# Side-chain requirements of a minibinder for a YfiR family protein

An arginine on a strand, just past a short charged loop, distinguishes the site considered here, which is otherwise largely helical and mixes aromatic, aliphatic and polar side chains. The target is a YfiR family protein from a Betaproteobacteria bacterium, and the design is a minibinder of 65 residues. All structures and binding effects are model predictions, and experiments might show otherwise.

Target sequence: MVIASPTICARRRAMRALAGAVLALACDAERAAPRAQNLSEREIKAAYLFNFTRFAEWPASAFAEPTAPLRLCSLGGGPLDAALKQFEGKSIRDRRLSVRTDVGLDAVADCHLVYVAESEAVRLPAVRAIADRGAMLIVGEGDAAMERGAMIAFRPVERRLGFAVDLPAVRRSGVKLPAQLLALAVEVRQ

Starting binder: MEREVREFLKKVARQLDVFPLLIETERELAEGHKGRFAEIIIRMMELFLEEVEEFVEEMRRRLRR

Computed backbone of the complex, before any changes:
């Protein structure tokens, strides 16, 4: 319930010295809201990344053996690291998820899905060059990331979080995204 | 106006499919994080309802013109 409305503040003006405190709290709450939104957004992005690993299908050639882990990597230290770690070791079909954070370019080749935060966006072309040699999904932030090599990009839509998919790029990677996942995308570039 | 309403309804349908996905993901979280994640989903629902209300308000305004 969005109750930090002007109406609530106006109703409380009759409360003595506490009325002044309420107005101050409303101002403080307004400044804190961007931080709260960032925390929620991080949890939702991590949930999307986990579900991308659940629904996508990598070719058998992407794995050294039938029980090899599925590796979800976050390039460099980033804002989603803590949220992603919550999924470490979870079962994905007949594999376990291995979550690697603070990954450098030298280790990206071992990853099946690589998340690249906005702060690491300059690295996207290098990650993409590595991905072109194997079956790897690259998830970035915003449309600029897709221009730089990301195959899936998070996209704000009004007050919500969505994602866009570059379907030709996903197809070239050899990774399959099912129709159920594609139906959730706000845009699927053909 | 018909095209705008149709496109908005597609957006609504998509969002209604997202919420169950996120709720199912809650099962994978550690017990201490489940309540916080549920609060995040409820906040997303609230923001979505506001978006729907704003769209309906805008469409009604256009009909009055």
């Amino acid at each position: 319930m969005v109750i930090a409305s002007p109406t609530i503040c106006a109703r409380r003006r009759a409360m003595r010295a506490l009325a002044g405190a309420v107005l101050a709290l409303a101002c403080d709450a307004e400044r804190a809201a961007p931080r709260a939104q960032n925390l929620s957004e991080r949890e939702i992005k991590a949930a999307y990344l986990f579900n991308f690993t659940r629904f996508a299908e990598w070719p058998a050639s992407a794995f050294a053996e039938p029980t090899a882990p599925l590796r979800l990597c976050s390039l460099g230290g980033g804002p989603l690291d803590a949220a992603l770690k919550q999924f470490e070791g979870k079962s994905i079909r007949d594999r376990r998820l291995s979550v690697r954070t603070d990954v450098g370019l030298d280790a990206v080749a071992d990853c099946h899905l690589v998340y690249v935060a906005e702060s690491e966006a300059v690295r996207l072309p290098a990650v993409r060059a590595i991905a072109d040699r194997g079956a790897m999904l690259i998830v970035g932030e915003g449309d600029a990331a897709m221009e730089r090599g990301a195959m899936i990009a998070f996209r704000p839509v009004e007050r919500r979080l969505g994602f866009a998919v570059d379907l030709p790029a996903v197809r070239r990677s050899g990774v399959k995204l099912p129709a159920q996942l594609l139906a959730l995308a706000v845009e699927v570039r053909q | 106006m018909e095209r705008e309403v149709r496109e908005f309804l597609k957006k609504v349908a998509r969002q209604l499919d997202v919420f169950p996905l996120l709720i199912e993901t809650e099962r994978e979280l550690a017990e201490g994080h489940k309540g916080r994640f549920a609060e995040i989903i409820i906040r997303m629902m609230e923001l979505f309802l506001e978006e729907v209300e704003e769209f309906v308000e805008e469409m009604r305004r256009r009909l009055r013109r």

Each step makes one or more substitutions in the incumbent, the best design so far.

## M44E

The M44E variant is predicted to bind far more strongly than the starting design, and it becomes the incumbent. The binder, previously without a reliable placement, now sets Glu44 of its second helix lightly against target Ile44 and Arg160. A carboxylate may suit the nearby arginine, although such slight contact hardly explains so large a gain.

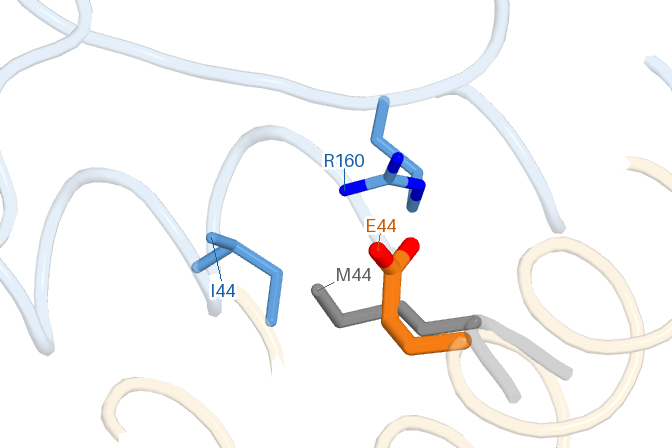
M44E beside target Ile44 and Arg160, with the old side chain gray, the new one orange and target residues blue. In every panel, a dashed line is a polar contact in that particular model; the text counts only contacts that most of the models share.

## E24V

With E24V, the predicted affinity for the target falls. Glu24, in the binder's first helix, forms a salt bridge with target Arg54, which the uncharged valine only grazes. Binder Leu21 also loses its packing against target Tyr48 and Phe55, suggesting that the bridge steadies this stretch of helix.

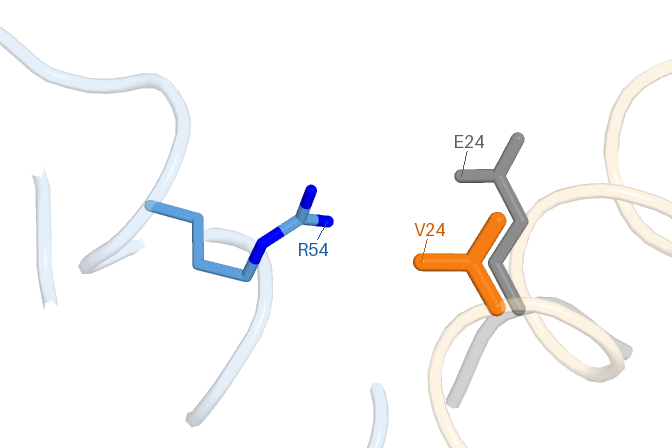
E24V beside target Arg54.

## V18A

Compared with the incumbent, V18A produces far looser modelled binding. Val18 of the first helix only brushes target Tyr48 and Leu184, yet the alanine variant cannot be placed reliably. The valine's bulk may support the binder's own packing, since its target contacts seem too slight to account for the loss.

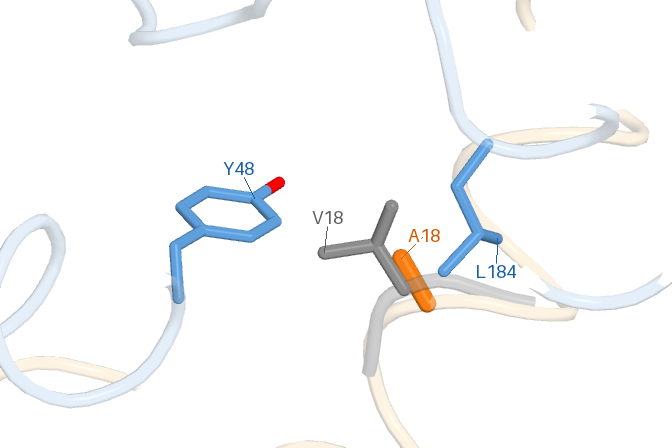
V18A laid onto the incumbent's pose, with target Tyr48 and Leu184.

## E24K/L29M/E44D

The E24K/L29M/E44D variant is expected to bind much more weakly, and no dependable complex emerges. Binder Lys24 reverses the charge facing target Arg54, methionine replaces a loop leucine resting on target Gln86 and Phe87, and binder Asp44 has less reach toward target Arg160. The charge reversal is a plausible cause, but it is not isolated.

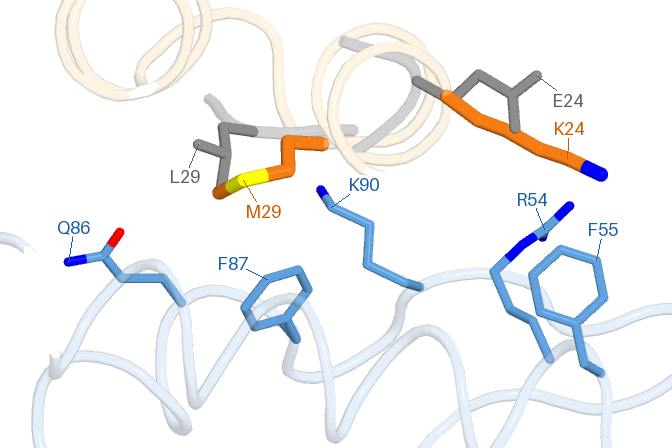
L29M and E24K with target Arg54, Phe55, Gln86, Phe87 and Lys90.

## L22M

With L22M, computed affinity stays about where it was, and the incumbent stands. Leu22 of the first helix lies against target Ile44, whereas methionine reaches target Ala47 and Tyr48. Target Arg160 gains a salt bridge and a backbone hydrogen bond with binder Glu44 but loses its hydrogen bond with binder Gln15, and binder Leu21 leaves target Tyr48. These exchanges appear to cancel.

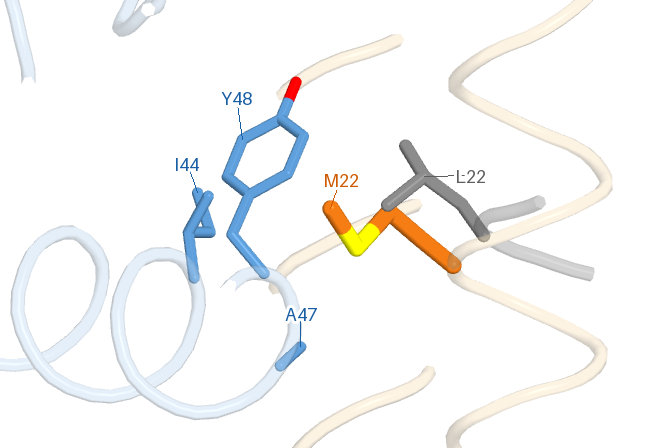
L22M among target Ile44, Ala47 and Tyr48.

## K11H/V18G/R36K

K11H/V18G/R36K produces far looser predicted binding, with no settled orientation. In the incumbent, Lys11 and Arg36 form salt bridges with target Glu158 and Glu43, respectively, and both could suffer. Glycine also removes the side chain at binder position 18 and tends to destabilize helices, which makes it a suspect given the alanine result.

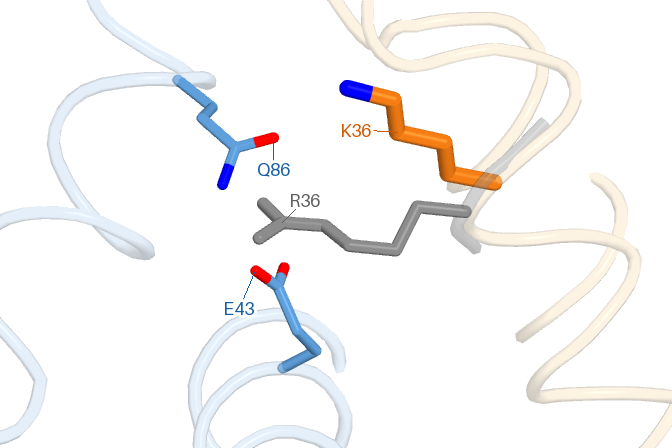
R36K laid onto the incumbent's pose, with target Glu43 and Gln86.

## F48Y

The F48Y variant is expected to show weaker binding than the incumbent. Either ring, projecting from the second helix, makes only marginal contact with target Arg160. The contacts do not explain the cost of the added hydroxyl.

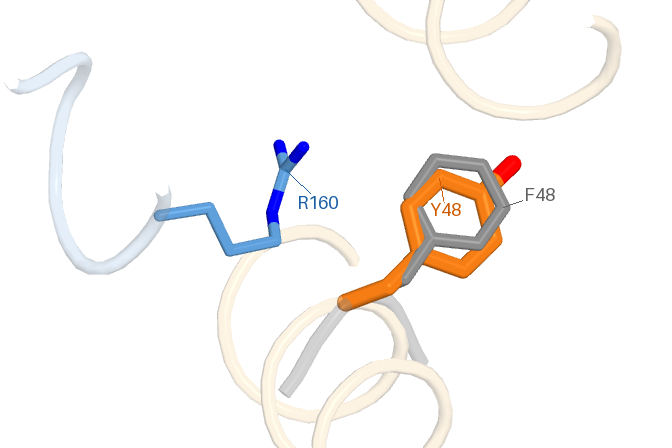
F48Y beside target Arg160.

## E24D/R43V/E44S

With E24D/R43V/E44S, modelled affinity falls steeply and the binder's position becomes uncertain. Aspartate shortens the acid that pairs with target Arg54, serine removes the charge near target Arg160, and valine replaces binder Arg43, which has no persistent target contact. All three new residues also favor helices less, so the damage may be shared.

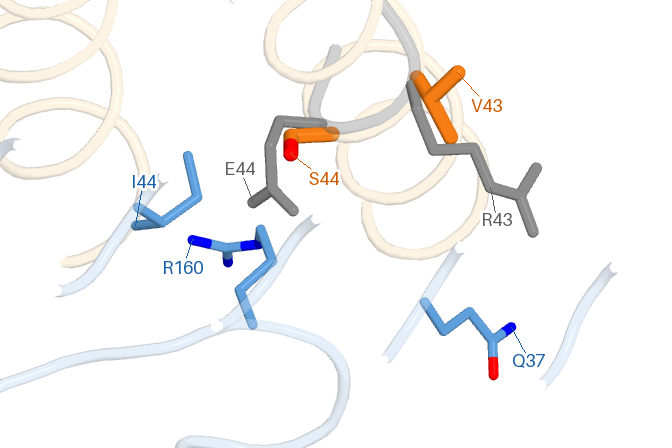
E44S and R43V laid onto the incumbent's pose, with target Gln37, Ile44 and Arg160.

## D17Y/I40T/F48P

Relative to the incumbent, D17Y/I40T/F48P gives much looser computed binding and no credible placement. Binder Ile40 ordinarily sits against target Ser40, Glu43 and Ile44, and threonine offers less nonpolar surface there. Proline at binder position 48 may distort the second helix, while binder Tyr17 adds bulk near target Leu184. Their effects cannot be separated.

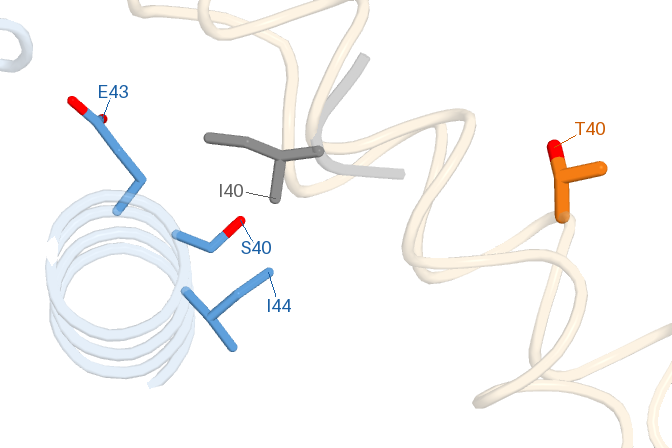
I40T laid onto the incumbent's pose, with target Ser40, Glu43 and Ile44.

## L21G

The L21G variant is predicted to bind far more weakly. Leu21 of the first helix nestles among target Tyr48, Asn51 and Phe55, and without it the complex is no longer well defined. Glycine probably both vacates this largely aromatic patch and loosens the helix.

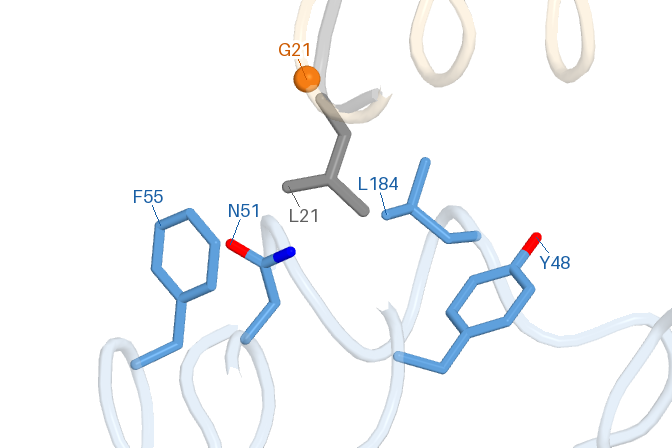
L21G laid onto the incumbent's pose, with target Tyr48, Asn51, Phe55 and Leu184.

## L22D/R36K/F48Y

With L22D/R36K/F48Y, expected affinity drops sharply, leaving no trustworthy pose. Aspartate brings a charge to where binder Leu22 meets the nonpolar target Ile44, and lysine alters the partner of target Glu43. F48Y is already unfavorable alone, so the other substitutions probably deepen that loss.

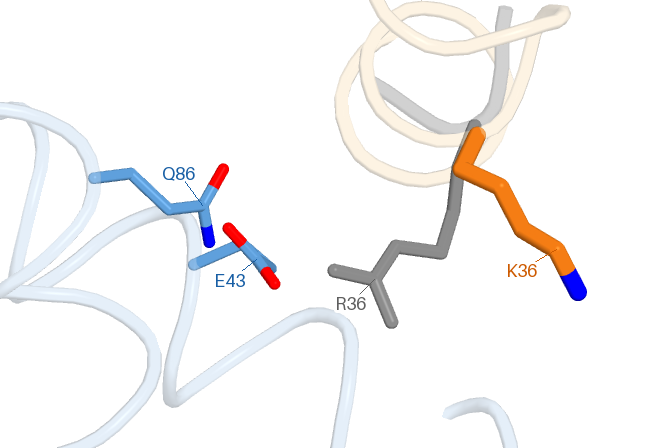
R36K laid onto the incumbent's pose, near target Glu43 and Gln86.

## K11F/Q15S/H33E

K11F/Q15S/H33E produces tighter predicted binding than the incumbent, and all three substitutions are carried forward. In the first helix, Phe11 trades a salt bridge with target Glu158 for packing, and Ser15 keeps the hydrogen bond to target Arg160 without glutamine's packing. In the second, Glu33 merely skims target Gln86, to which histidine was hydrogen bonded.

Binder Glu44 now rests against target Arg160, and binder Leu47 against target Arg159 and Arg160. Closer seating of the second helix may explain the gain, which cannot be assigned to any one substitution.

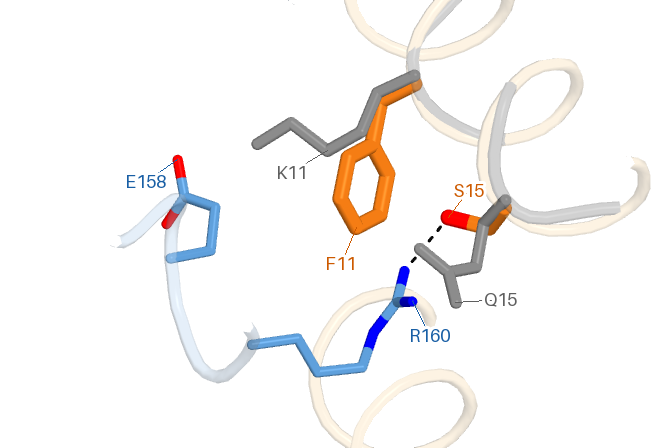
K11F and Q15S with target Glu158 and Arg160, the old binder laid onto the new pose.

## R14K/E46A/E54M

The R14K/E46A/E54M variant is predicted to bind more weakly than the new incumbent. Binder Arg14 lies across target Leu184 and Val186, whereas lysine hydrogen bonds to the backbone of target Ala183 and Ala185. Binder Met54 forfeits a salt bridge with target Arg159, and binder position 46 has no lasting contact either way. The new bonds apparently fail to repay the losses.

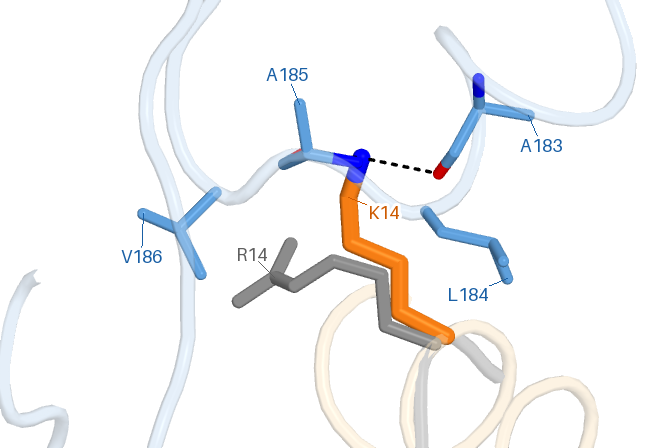
R14K with target Ala183, Leu184, Ala185 and Val186.

## E28R/L49F/E54Q

With E28R/L49F/E54Q, computed affinity falls greatly and the binding mode is unresolved. Binder Glu28 normally contacts target Phe50 and makes a backbone hydrogen bond with target Lys90, which an arginine might repel. Binder Gln54 lacks the charge that pairs with target Arg159. Binder Leu49 has no regular target contact, so any effect there may be indirect.

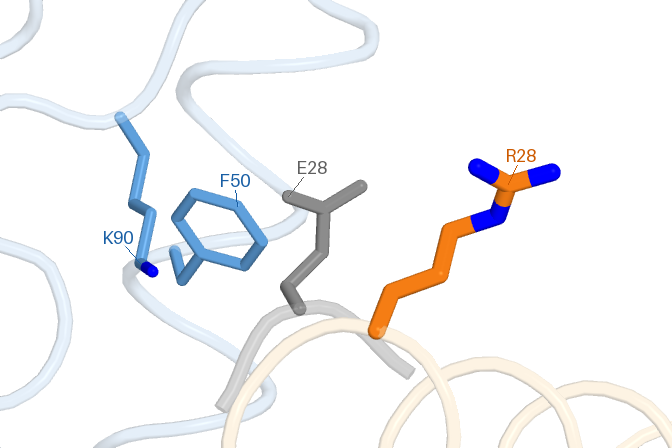
E28R laid onto the incumbent's pose, with target Phe50 and Lys90.

## L21E

L21E produces far looser modelled binding than the incumbent, without a convincing complex. Glutamate, unlike glycine, suits a helix, yet it also fails to replace leucine against target Tyr48, Asn51 and Phe55. Together, the two variants imply a need for nonpolar bulk here.

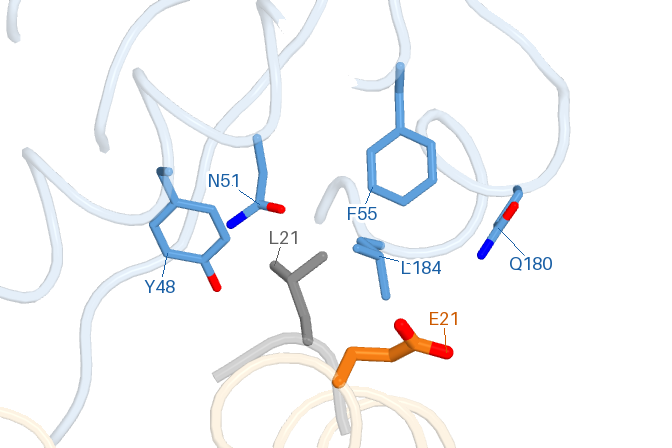
L21E laid onto the incumbent's pose, with target Tyr48, Asn51, Phe55, Gln180 and Leu184.

## A30G/K34G/L47E

The A30G/K34G/L47E variant is expected to show much weaker binding. Binder Glu47 gives up leucine's packing against target Arg159 and Arg160, despite its complementary charge. Target Arg160 gains a salt bridge with binder Glu44 and contact with binder Phe11, but loses its hydrogen bond with binder Ser15. The glycines replace residues with little or no target contact, although they may slacken the binder's loop and second helix.

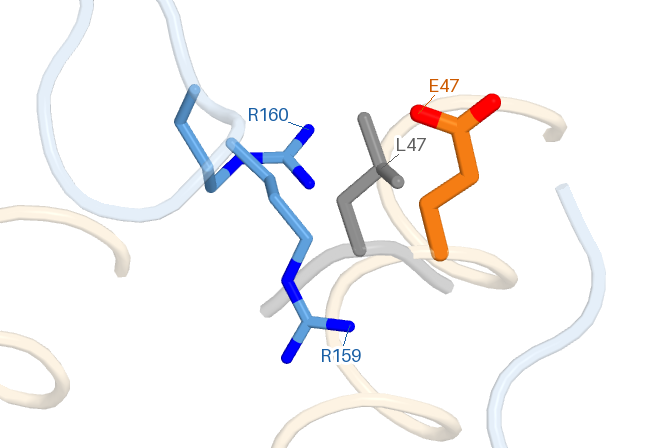
L47E beside target Arg159 and Arg160.

## V18I/P20E/R65A

With V18I/P20E/R65A, predicted affinity rises, and the variant becomes the incumbent. Binder Ile18 meets target Tyr48 and Leu184 as lightly as valine does, and binder positions 20 and 65 have no sustained target contact before or after, so the contacts leave the gain unexplained. Removing a proline from the first helix could help, as could isoleucine's extra bulk, but neither is tested alone.

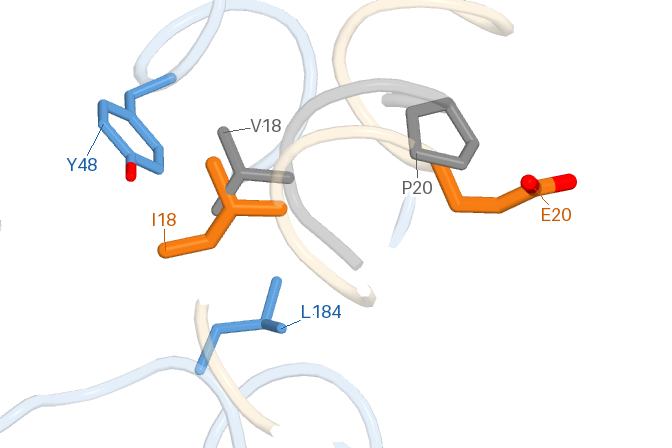
V18I and P20E with target Tyr48 and Leu184.

## F8Y/R43N/L47E

Compared with the incumbent, F8Y/R43N/L47E produces far looser computed binding. Binder position 8 stays off the target, and binder Asn43 loses a faint contact with target Gln37. Binder Glu47 only skirts target Arg159 and Arg160, while binder Glu44 and Glu50 lose packing against that pair. Both variants containing L47E thus fare badly, which suggests a need for leucine's packing without proving it.

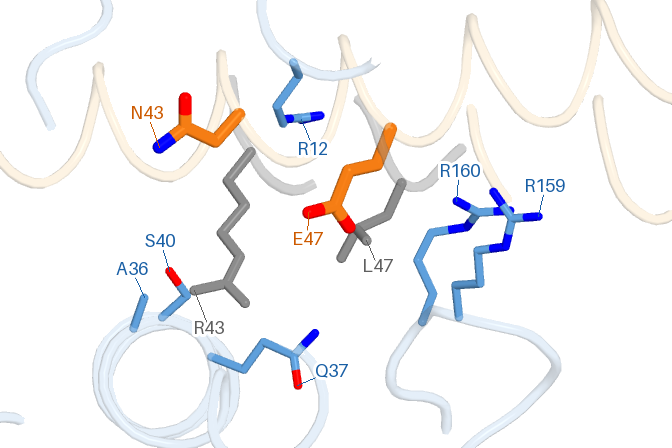
L47E and R43N with target residues including Gln37, Ser40, Arg159 and Arg160.

## The resulting design

The best design carries M44E, K11F/Q15S/H33E and V18I/P20E/R65A. Its interface is modelled with confidence, and it is predicted to bind far more strongly than the starting design.

Final binder: MEREVREFLKFVARSLDIFELLIETERELAEGEKGRFAEIIIREMELFLEEVEEFVEEMRRRLRA

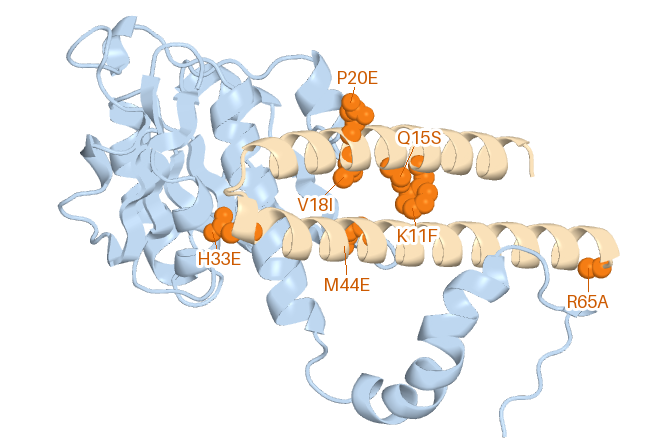
The final complex, with the target pale blue, the binder pale orange and side chains that differ from the start as orange spheres.

## What the target asks of a binder

On the binder's first helix, the predictions favor a nonpolar Leu21 against target Tyr48, Asn51, Phe55 and Leu184, and a branched aliphatic residue at position 18. They also favor binder Glu24, although its earlier salt bridge with target Arg54 is not among the final contacts. Binder position 22 accepts leucine or methionine.

On the second helix, they favor Glu44 beside target Ile44 and Arg160, and phenylalanine over tyrosine at position 48. Combined substitutions give less direct support for binder Arg36 opposite target Glu43, binder Ile40 against target Ile44, and binder Leu47 across target Arg159 and Arg160. In the final model, binder Glu50, Glu51 and Glu54 supply salt bridges to this arginine pair, which seems to want nonpolar packing as well as opposite charge.

The changes to avoid, on these predictions, are those that shrink or charge the binder's nonpolar contact residues, remove acids facing the target's arginines, or put glycine or proline into the helices.